Mutating a minibinder against a Veillonella nucleotidyltransferase domain protein

The target is a nucleotidyltransferase domain protein from an unclassified Veillonella.

Target sequence: MKTLDEIRNLIAPVLELYHVKSAYLFGSYARGEATETSDVDLFVVFDNDSISLFEVGGLLETLKEVLQMDVDLLTDGNKLTKRFQENLYRDMIHIYGDIYGEQRYIS

Starting binder: SYEEEERKARNSKAFRERRRKLLRLYDKFSRVKSRRELRELRESIDESELKDPLVRRFYEYLVRKTEERLEAQ

This is the structural model for those sequences.
């Protein structure tokens, strides 16, 4: 399994290449419960909501290649249940991109 | 338009080249098993390949990480 810093450094150039605005870890890595078989669960926000499924697929495959791990990629929070959204926003850890404090998460 | 199609083709080609460079660098550094191999790999990488800041930042990270890995042996 990898540390958070290793994950950050490996994925940052890939996220920049695909024009990701911000990214967050969730799941077992965010909760400190990851094992050697755990997926890396990523929630990514793009600058443009019209990103194609081809581009999302390319991002996912490239992340898997640089991490050498399974990756679960979440790109649209609006299709999740309210309970899942609440858990996601409560537990997620910012790992990439600009963020201006917790006000952005609460409002 | 013809100009729009040409612009899209250039952007797609540049994107694929940047992606290929990142993955190639990762693969090459992951195979390094000794300080001699690290030195030889670094000498083989032309400065023109590192003009792209994205590629250069990743290259610098890979060098540091590989040095740390080799020291832990």
């Amino acid at each position: 399994m990898k540390t958070l810093d290793e994950i950050r450094n490996l994925i940052a150039p890939v996220l920049e290449l695909y024009h990701v605005k911000s990214a967050y870890l969730f799941g077992s890595y965010a909760r400190g419960e990851a094992t050697e078989t755990s997926d890396v669960d990523l929630f990514v926000v793009f600058d443009n909501d019209s990103i194609s499924l081809f581009e999302v697929g390319g991002l996912l495959e490239t992340l898997k290649e640089v991490l050498q791990m399974d990756v679960d990629l979440l790109t649209d929070g609006n299709k999740l249940t309210k309970r899942f959204q609440e858990n996601l926003y409560r537990d997620m850890i910012h790992i990439y991109g600009d963020i201006y404090g917790e006000q952005r998460y609460i409002s | 338009s013809y100009e729009e199609e040409e612009r899209k083709a250039r952007n797609s080609k540049a994107f694929r080249e940047r992606r290929r460079k990142l993955l190639r660098l990762y693969d090459k550094f992951s195979r390094v098993k000794s300080r001699r191999e690290l030195r030889e790999l670094r000498e083989s990488i032309d400065e023109s390949e590192l003009k792209d800041p994205l590629v250069r930042r990743f290259y610098e990270y890979l060098v540091r990480k590989t040095e740390e890995r080799l020291e832990a042996q």

All structures and binding effects described here come from computation, and none is an experimental measurement.

Q: The first variant carries R69K, in the binder's helix 4, where the arginine makes no steady contact with the target. What does a lysine do there?

A: It is predicted to improve binding. K69 makes no steady contact either, so the interface offers no explanation. This variant becomes the parent, the best design so far, on which new mutations are made and against which they are judged.

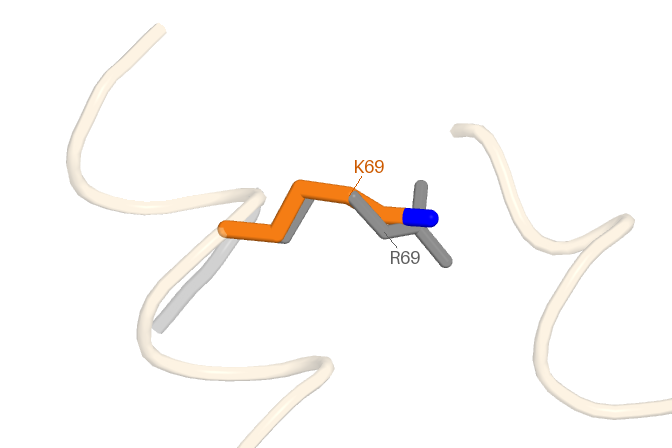
R69K, with the old side chain in gray and the new one in orange; target residues, blue in these close-ups, are too distant to be drawn here. Here and below, any dashes link polar atoms that lie close in one sampled model; the text goes by what most predictions agree on, which may be fewer bonds.

Q: The binder's L54, also in helix 4, packs against P13, E16 and L17 of the target. How does L54M fare?

A: The mutation is predicted to impair binding severely, and the binder no longer has a reliable placement on the target. Methionine is hydrophobic too, but it is unbranched and more flexible, which suggests that this spot depends on leucine's shape. L54 stays.

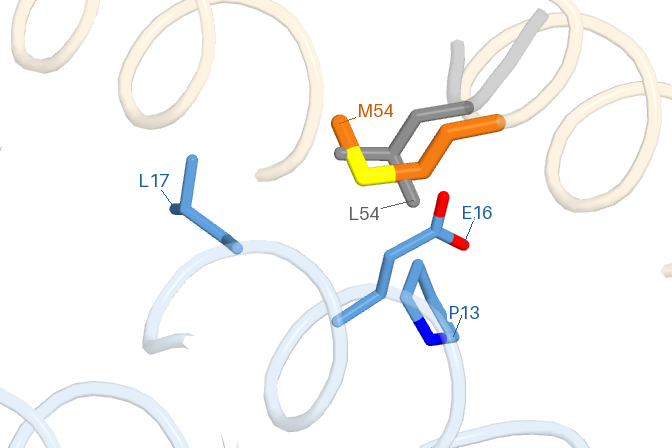
L54M beside target residues P13, E16 and L17.

Q: In helix 1, the binder's R19 rests on target L17, hydrogen bonds to T62 and forms a salt bridge with E65. What happens with R19E?

A: A large destabilization of the complex is predicted, and no trustworthy arrangement of the two chains emerges. Glutamate probably lacks both the reach and the hydrogen bond donors of arginine, and it would bring a negative charge toward the target's E65. The parent keeps R19.

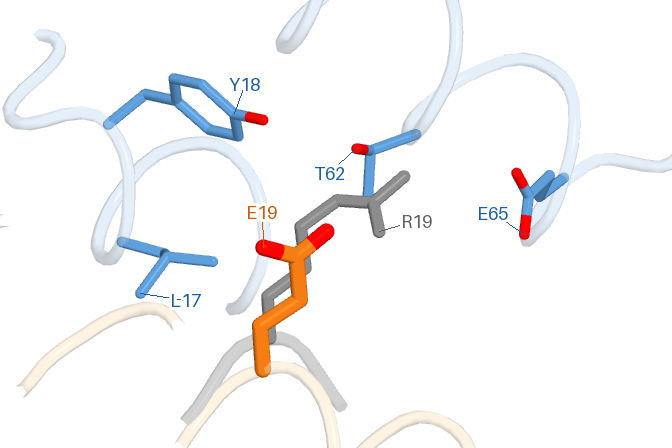
R19E overlaid on the parent's pose, with target residues L17, Y18, T62 and E65.

Q: E68, in the binder's helix 4, has no lasting contact with the target. Does E68Q make a difference?

A: Predicted binding is essentially unchanged. Q68 also stays clear of the target, so the loss of this charge seems to matter little. The parent remains as it was.

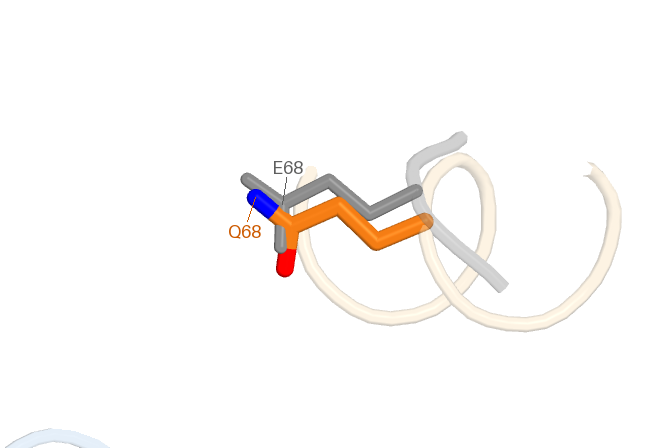
E68Q, with no target residue near enough to be drawn.

Q: The binder's F15, in helix 1, lies against target L17 and Y18, while L54 covers P13, E16 and L17. What about F15V and L54K together?

A: The pair is predicted to diminish binding sharply, leaving the binder's position uncertain. Valine offers much less surface than a phenyl ring, and lysine brings a charge to a mostly nonpolar contact. Either could be responsible, and this variant cannot separate them. Neither is kept.

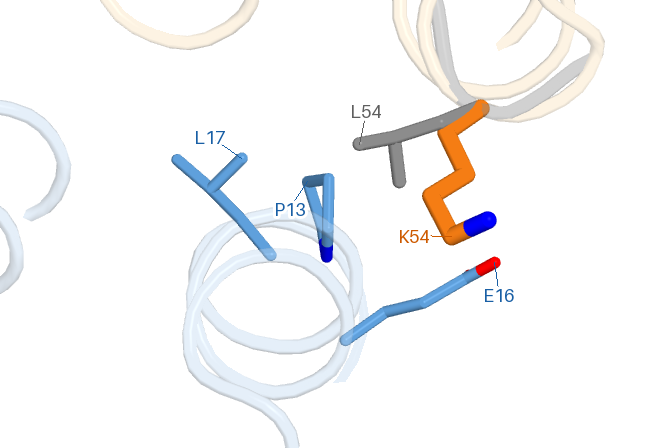
L54K from the double variant, overlaid on the parent's pose, with target residues P13, E16 and L17.

Q: Y26, in the binder's helix 1, packs against the target's L10, V66 and Q68. What is the effect of Y26E?

A: It is predicted to destabilize the complex greatly, and the chains cannot be docked with confidence. Leucine and valine present a greasy surface that suits a broad aromatic ring, and a smaller, charged glutamate is unlikely to cover it. The tyrosine is retained.

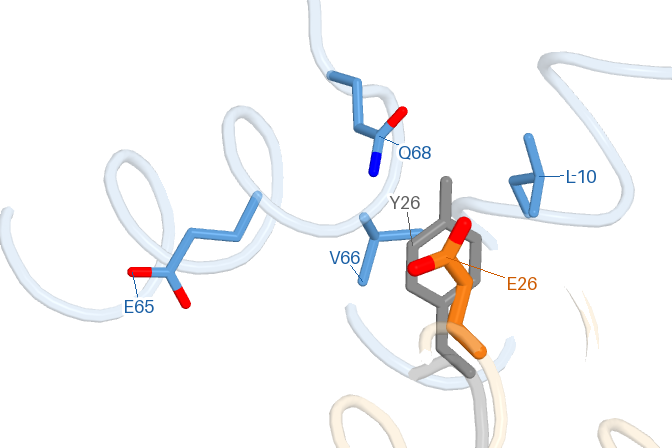
Y26E with target residues L10, E65, V66 and Q68.

Q: The binder's Y61, in helix 4, sits against target N9 and L10. Y61F removes only its hydroxyl group. How does that go?

A: Binding is predicted to be heavily impaired. F61 still touches both N9 and L10, so the contacts do not account for the drop. The hydroxyl may matter at this partly polar site, although the parent shows no steady hydrogen bond from it to the target. Y61 stays.

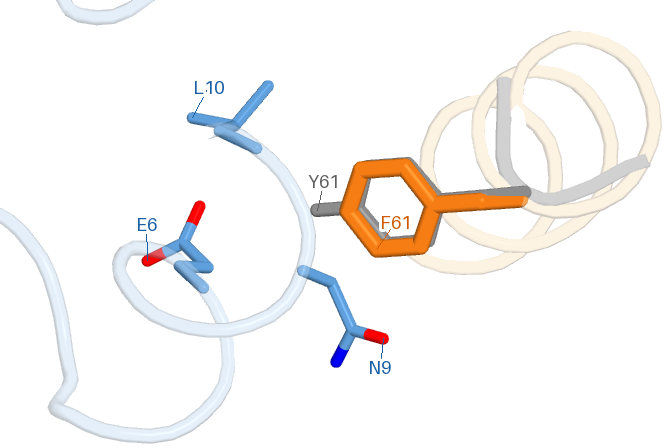
Y61F near target residues E6, N9 and L10.

Q: What if the same tyrosine, lying on target N9 and L10, becomes an aspartate in Y61D?

A: This is predicted to diminish binding drastically, and now there is no dependable binding geometry at all. Aspartate has no ring to lay over L10, and its charge may be unwelcome near the target's E6. With Y61F, this suggests that the site wants the whole tyrosine. The parent is unchanged.

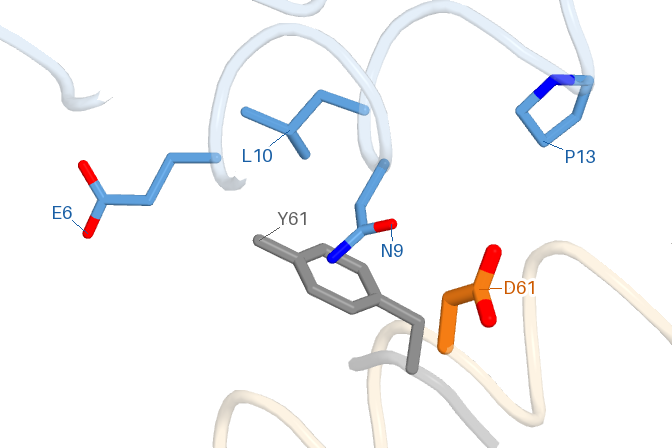
Y61D with target residues E6, N9, L10 and P13.

Q: L54R puts an arginine in place of the binder leucine that meets target P13, E16 and L17. What follows?

A: The complex is predicted to be strongly destabilized, with no convincing placement for the binder. An arginine could in principle pair with E16, but nothing here points to such a benefit. As with methionine, a long, flexible chain seems a poor substitute for compact, branched leucine, which remains in the parent.

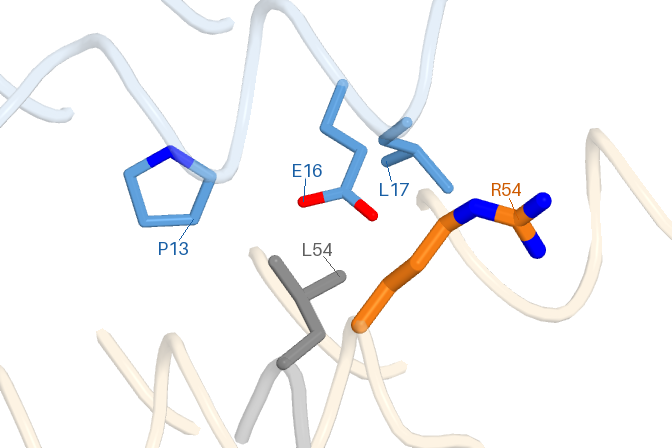
L54R alongside target residues P13, E16 and L17.

Q: The binder's F58, in helix 4, packs against target L10 and P13, while E68 has no steady partner. How does F58A combined with E68Q do?

A: Together they are predicted to boost binding substantially. A58 touches only P13, and Q68 still makes no steady contact. Meanwhile, the binder's Y26 gains a hydrogen bond to the backbone of target L10 and gives up its contact with the target's own Q68.

Since E68Q alone made little difference on this same parent, F58A is the likely driver. One reading is that the phenyl ring crowded the interface, and that removing it lets Y26 settle against the target's backbone. Both mutations join R69K in the new parent.

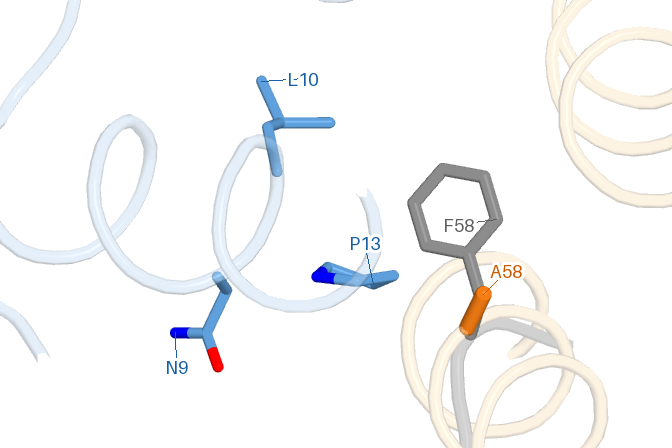
F58A with target residues N9, L10 and P13.

Q: R18, in the binder's helix 1, leans on target L17. What comes of R18M?

A: The change is predicted to impair binding markedly. M18 still reaches L17, so the contacts leave the result unexplained. Arginine's charged tip may contribute something that a nonpolar chain cannot, perhaps by favoring this partly exposed position or steadying the binder's helix. R18 is kept.

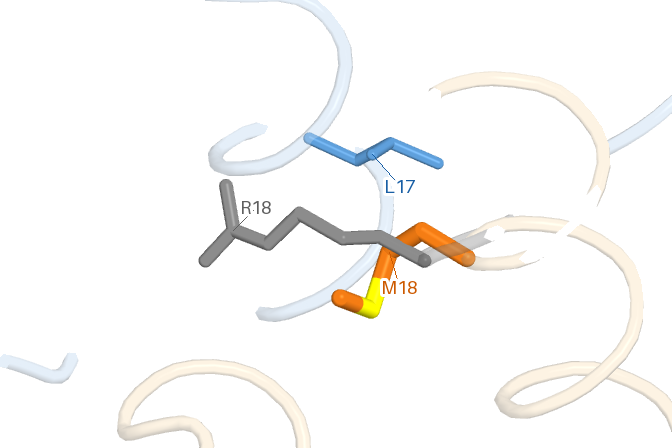
R18M next to target residue L17.

Q: The binder's F15 covers target L17 and Y18. Its Y26 packs on L10 and V66 and hydrogen bonds to the L10 backbone. What do F15M and Y26V do in combination?

A: They are predicted to destabilize the complex severely, and its arrangement becomes unreliable. Each removes an aromatic ring from the interface, and valine also has no hydroxyl for the hydrogen bond. This variant alone cannot apportion the loss, and neither mutation is carried forward.

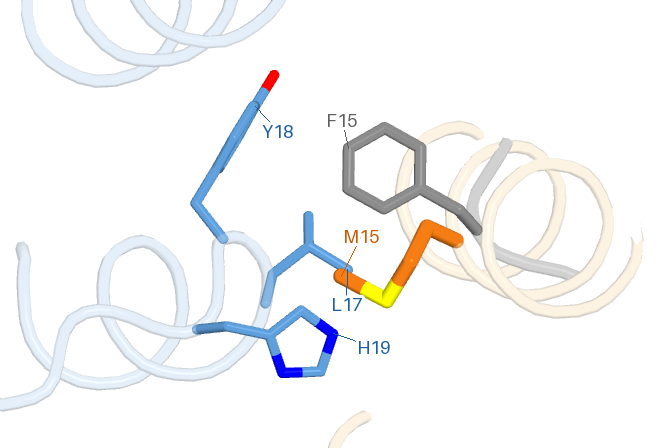
F15M from the double variant, overlaid on the parent's pose, with target residues L17, Y18 and H19.

Q: And Y26V by itself, replacing the binder tyrosine that engages target L10 and V66?

A: Alone, it is also predicted to diminish binding greatly, again without a credible docked structure. It is thus enough to explain the previous result, leaving the effect of F15M unknown. Since neither glutamate nor valine substitutes, the site probably needs tyrosine's combination of length, ring and hydroxyl. The parent stands.

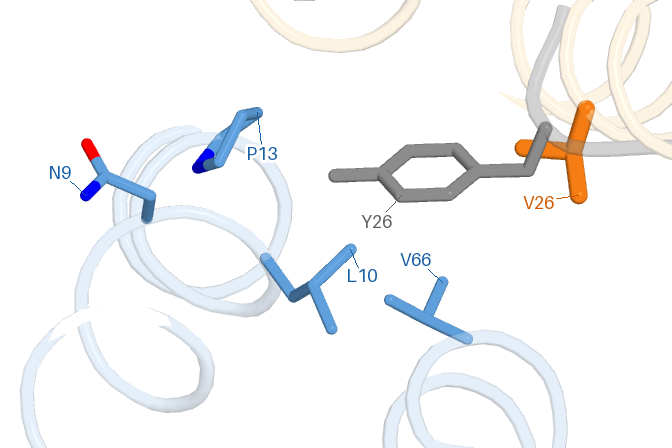
Y26V overlaid on the parent's pose, with target residues N9, L10, P13 and V66.

Q: In the parent, L22 of the binder's helix 1 nestles against target P13 and V14. How does L22M compare?

A: Predicted binding is badly impaired. M22 keeps the contacts with P13 and V14, but the binder's R18, one helical turn away, loses its hold on target L17. The longer methionine may disturb how this stretch of helix sits on the target. L22 stays.

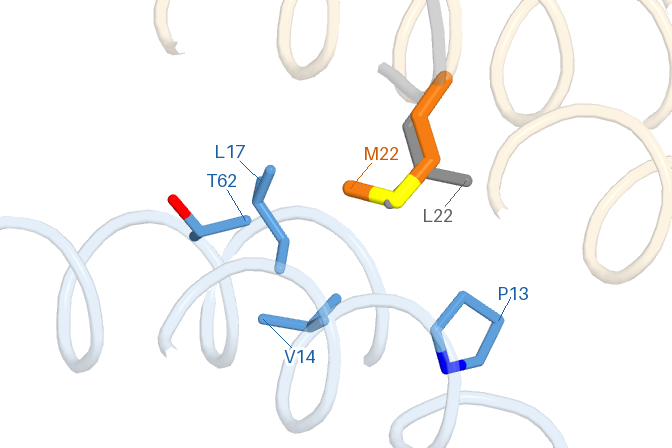
L22M among target residues P13, V14, L17 and T62.

Q: R18G removes the binder side chain that rests on target L17. What is the result?

A: It is predicted to destabilize the complex considerably, and the binder finds no well-defined position. Glycine leaves nothing to touch L17 and tends to loosen helices. Given that methionine kept the contact and still fared poorly, arginine likely supplies more than packing. It remains in the parent.

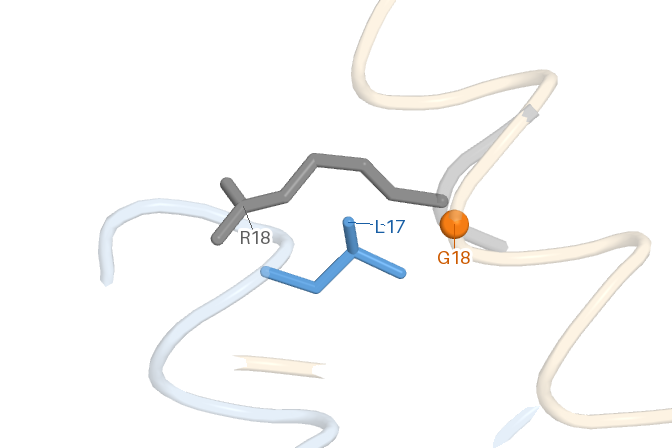
R18G overlaid on the parent's pose, with target residue L17.

Q: With Y61W, the binder's tyrosine on target N9 and L10 becomes a larger aromatic. How does that play out?

A: The variant is predicted to diminish binding steeply. W61 touches N9 but not L10, and the binder's K65 loses its contact with L10 as well. The bulkier indole probably fits this space poorly. None of the three replacements reproduces tyrosine's shape and hydroxyl together, and Y61 is retained.

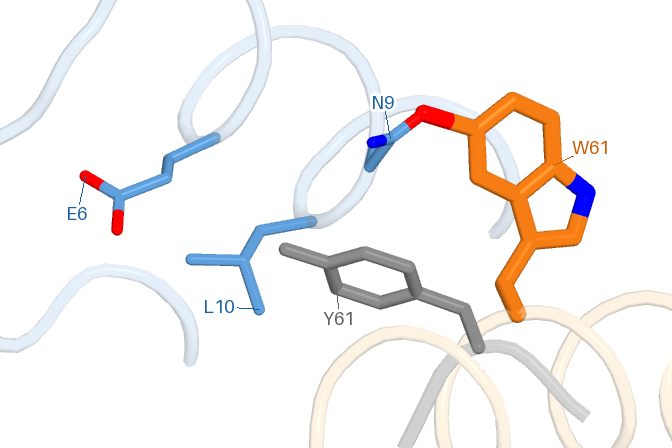
Y61W near target residues E6, N9 and L10.

Q: The binder's R19 now packs on target L17 and hydrogen bonds to Y18 and T62. What does R19H do?

A: It is predicted to impair binding profoundly, with no reliable placement of the binder. Histidine can form hydrogen bonds, but it is probably too short to lie along L17 and reach both partners. Limited reach would fit the glutamate result too, so charge reversal need not be the whole story there. R19 stays.

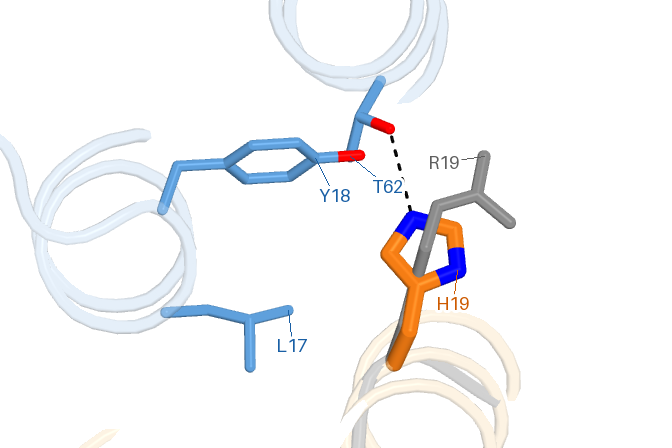
R19H with target residues L17, Y18 and T62.

Q: K65, in the binder's helix 4, touches only target L10 in the current parent. What happens with K65R?

A: This mutation is predicted to stabilize the complex. R65 keeps the L10 contact and forms a salt bridge with target E6, a pairing that lysine made in the starting design but lacks in the parent. It also comes close to the positively charged K2 of the target. Arginine's longer reach and broad guanidinium group plausibly engage E6 well enough to outweigh that repulsion. The variant becomes the parent.

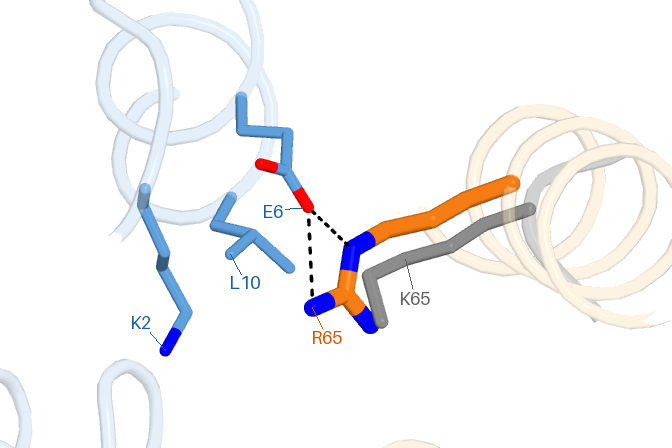
K65R with target residues K2, E6 and L10.

Q: The binder's L23, in helix 1, packs against target E65, and its R57, in helix 4, forms a salt bridge with target E16. How do L23R and R57W fare together?

A: The two are predicted to destabilize the complex sharply, and the docking becomes uncertain. Tryptophan cannot make the salt bridge, and arginine may not reproduce leucine's packing, even beside an acidic residue. Neither was tried alone, so their shares of the loss are unknown. Both are left behind.

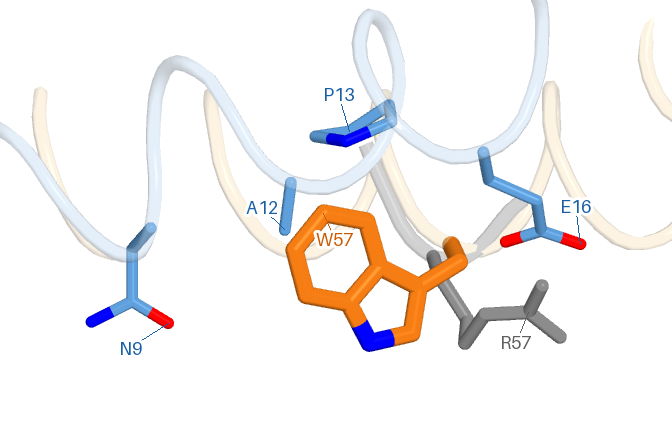
R57W from the double variant, overlaid on the parent's pose, with target residues N9, A12, P13 and E16.

The best design overall carries F58A, K65R, E68Q and R69K. Its interface is modelled with confidence, and it is predicted to bind far better than the starting design.

Final binder: SYEEEERKARNSKAFRERRRKLLRLYDKFSRVKSRRELRELRESIDESELKDPLVRRAYEYLVRRTEQKLEAQ

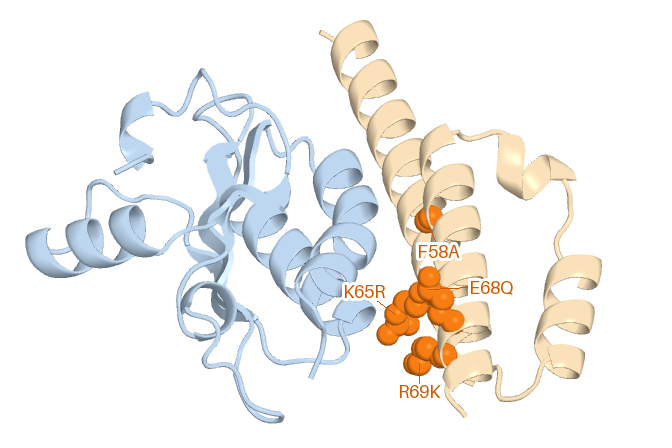
The final complex, with the target in pale blue, the binder in pale orange and the side chains that differ from the start as orange spheres.

So what does this target want from a binder? The predictions favor two helices laid over the largely nonpolar patch formed by target L10, P13, L17 and V66. On the binder, they favor branched leucines at 22 and 54 and tyrosines at 26 and 61, with Y26 hydrogen bonding to the target's L10 backbone. Position 58 appears to want a small side chain such as alanine opposite target P13.

Around that core, the predictions favor binder arginines: R18 against target L17, R19 reaching Y18 and T62, and R65 pairing with E6. The binder's F15 on target L17 and Y18, L23 on E65 and R57 on E16 also belong to the interface, though they were only changed in pairs and their individual importance is unsettled. Away from the interface, lysine is favored at binder position 69 for no evident reason, and glutamate and glutamine look about equal at 68.

The predictions argue against a bulky ring at 58, against acidic residues at 19, 26 or 61, and against shortening the arginines at 18 and 19. They also discourage several swaps that look conservative, namely methionine at 22 or 54 and phenylalanine or tryptophan at 61. On this surface, a side chain can touch the same target residues as its predecessor and still be predicted to bind much worse.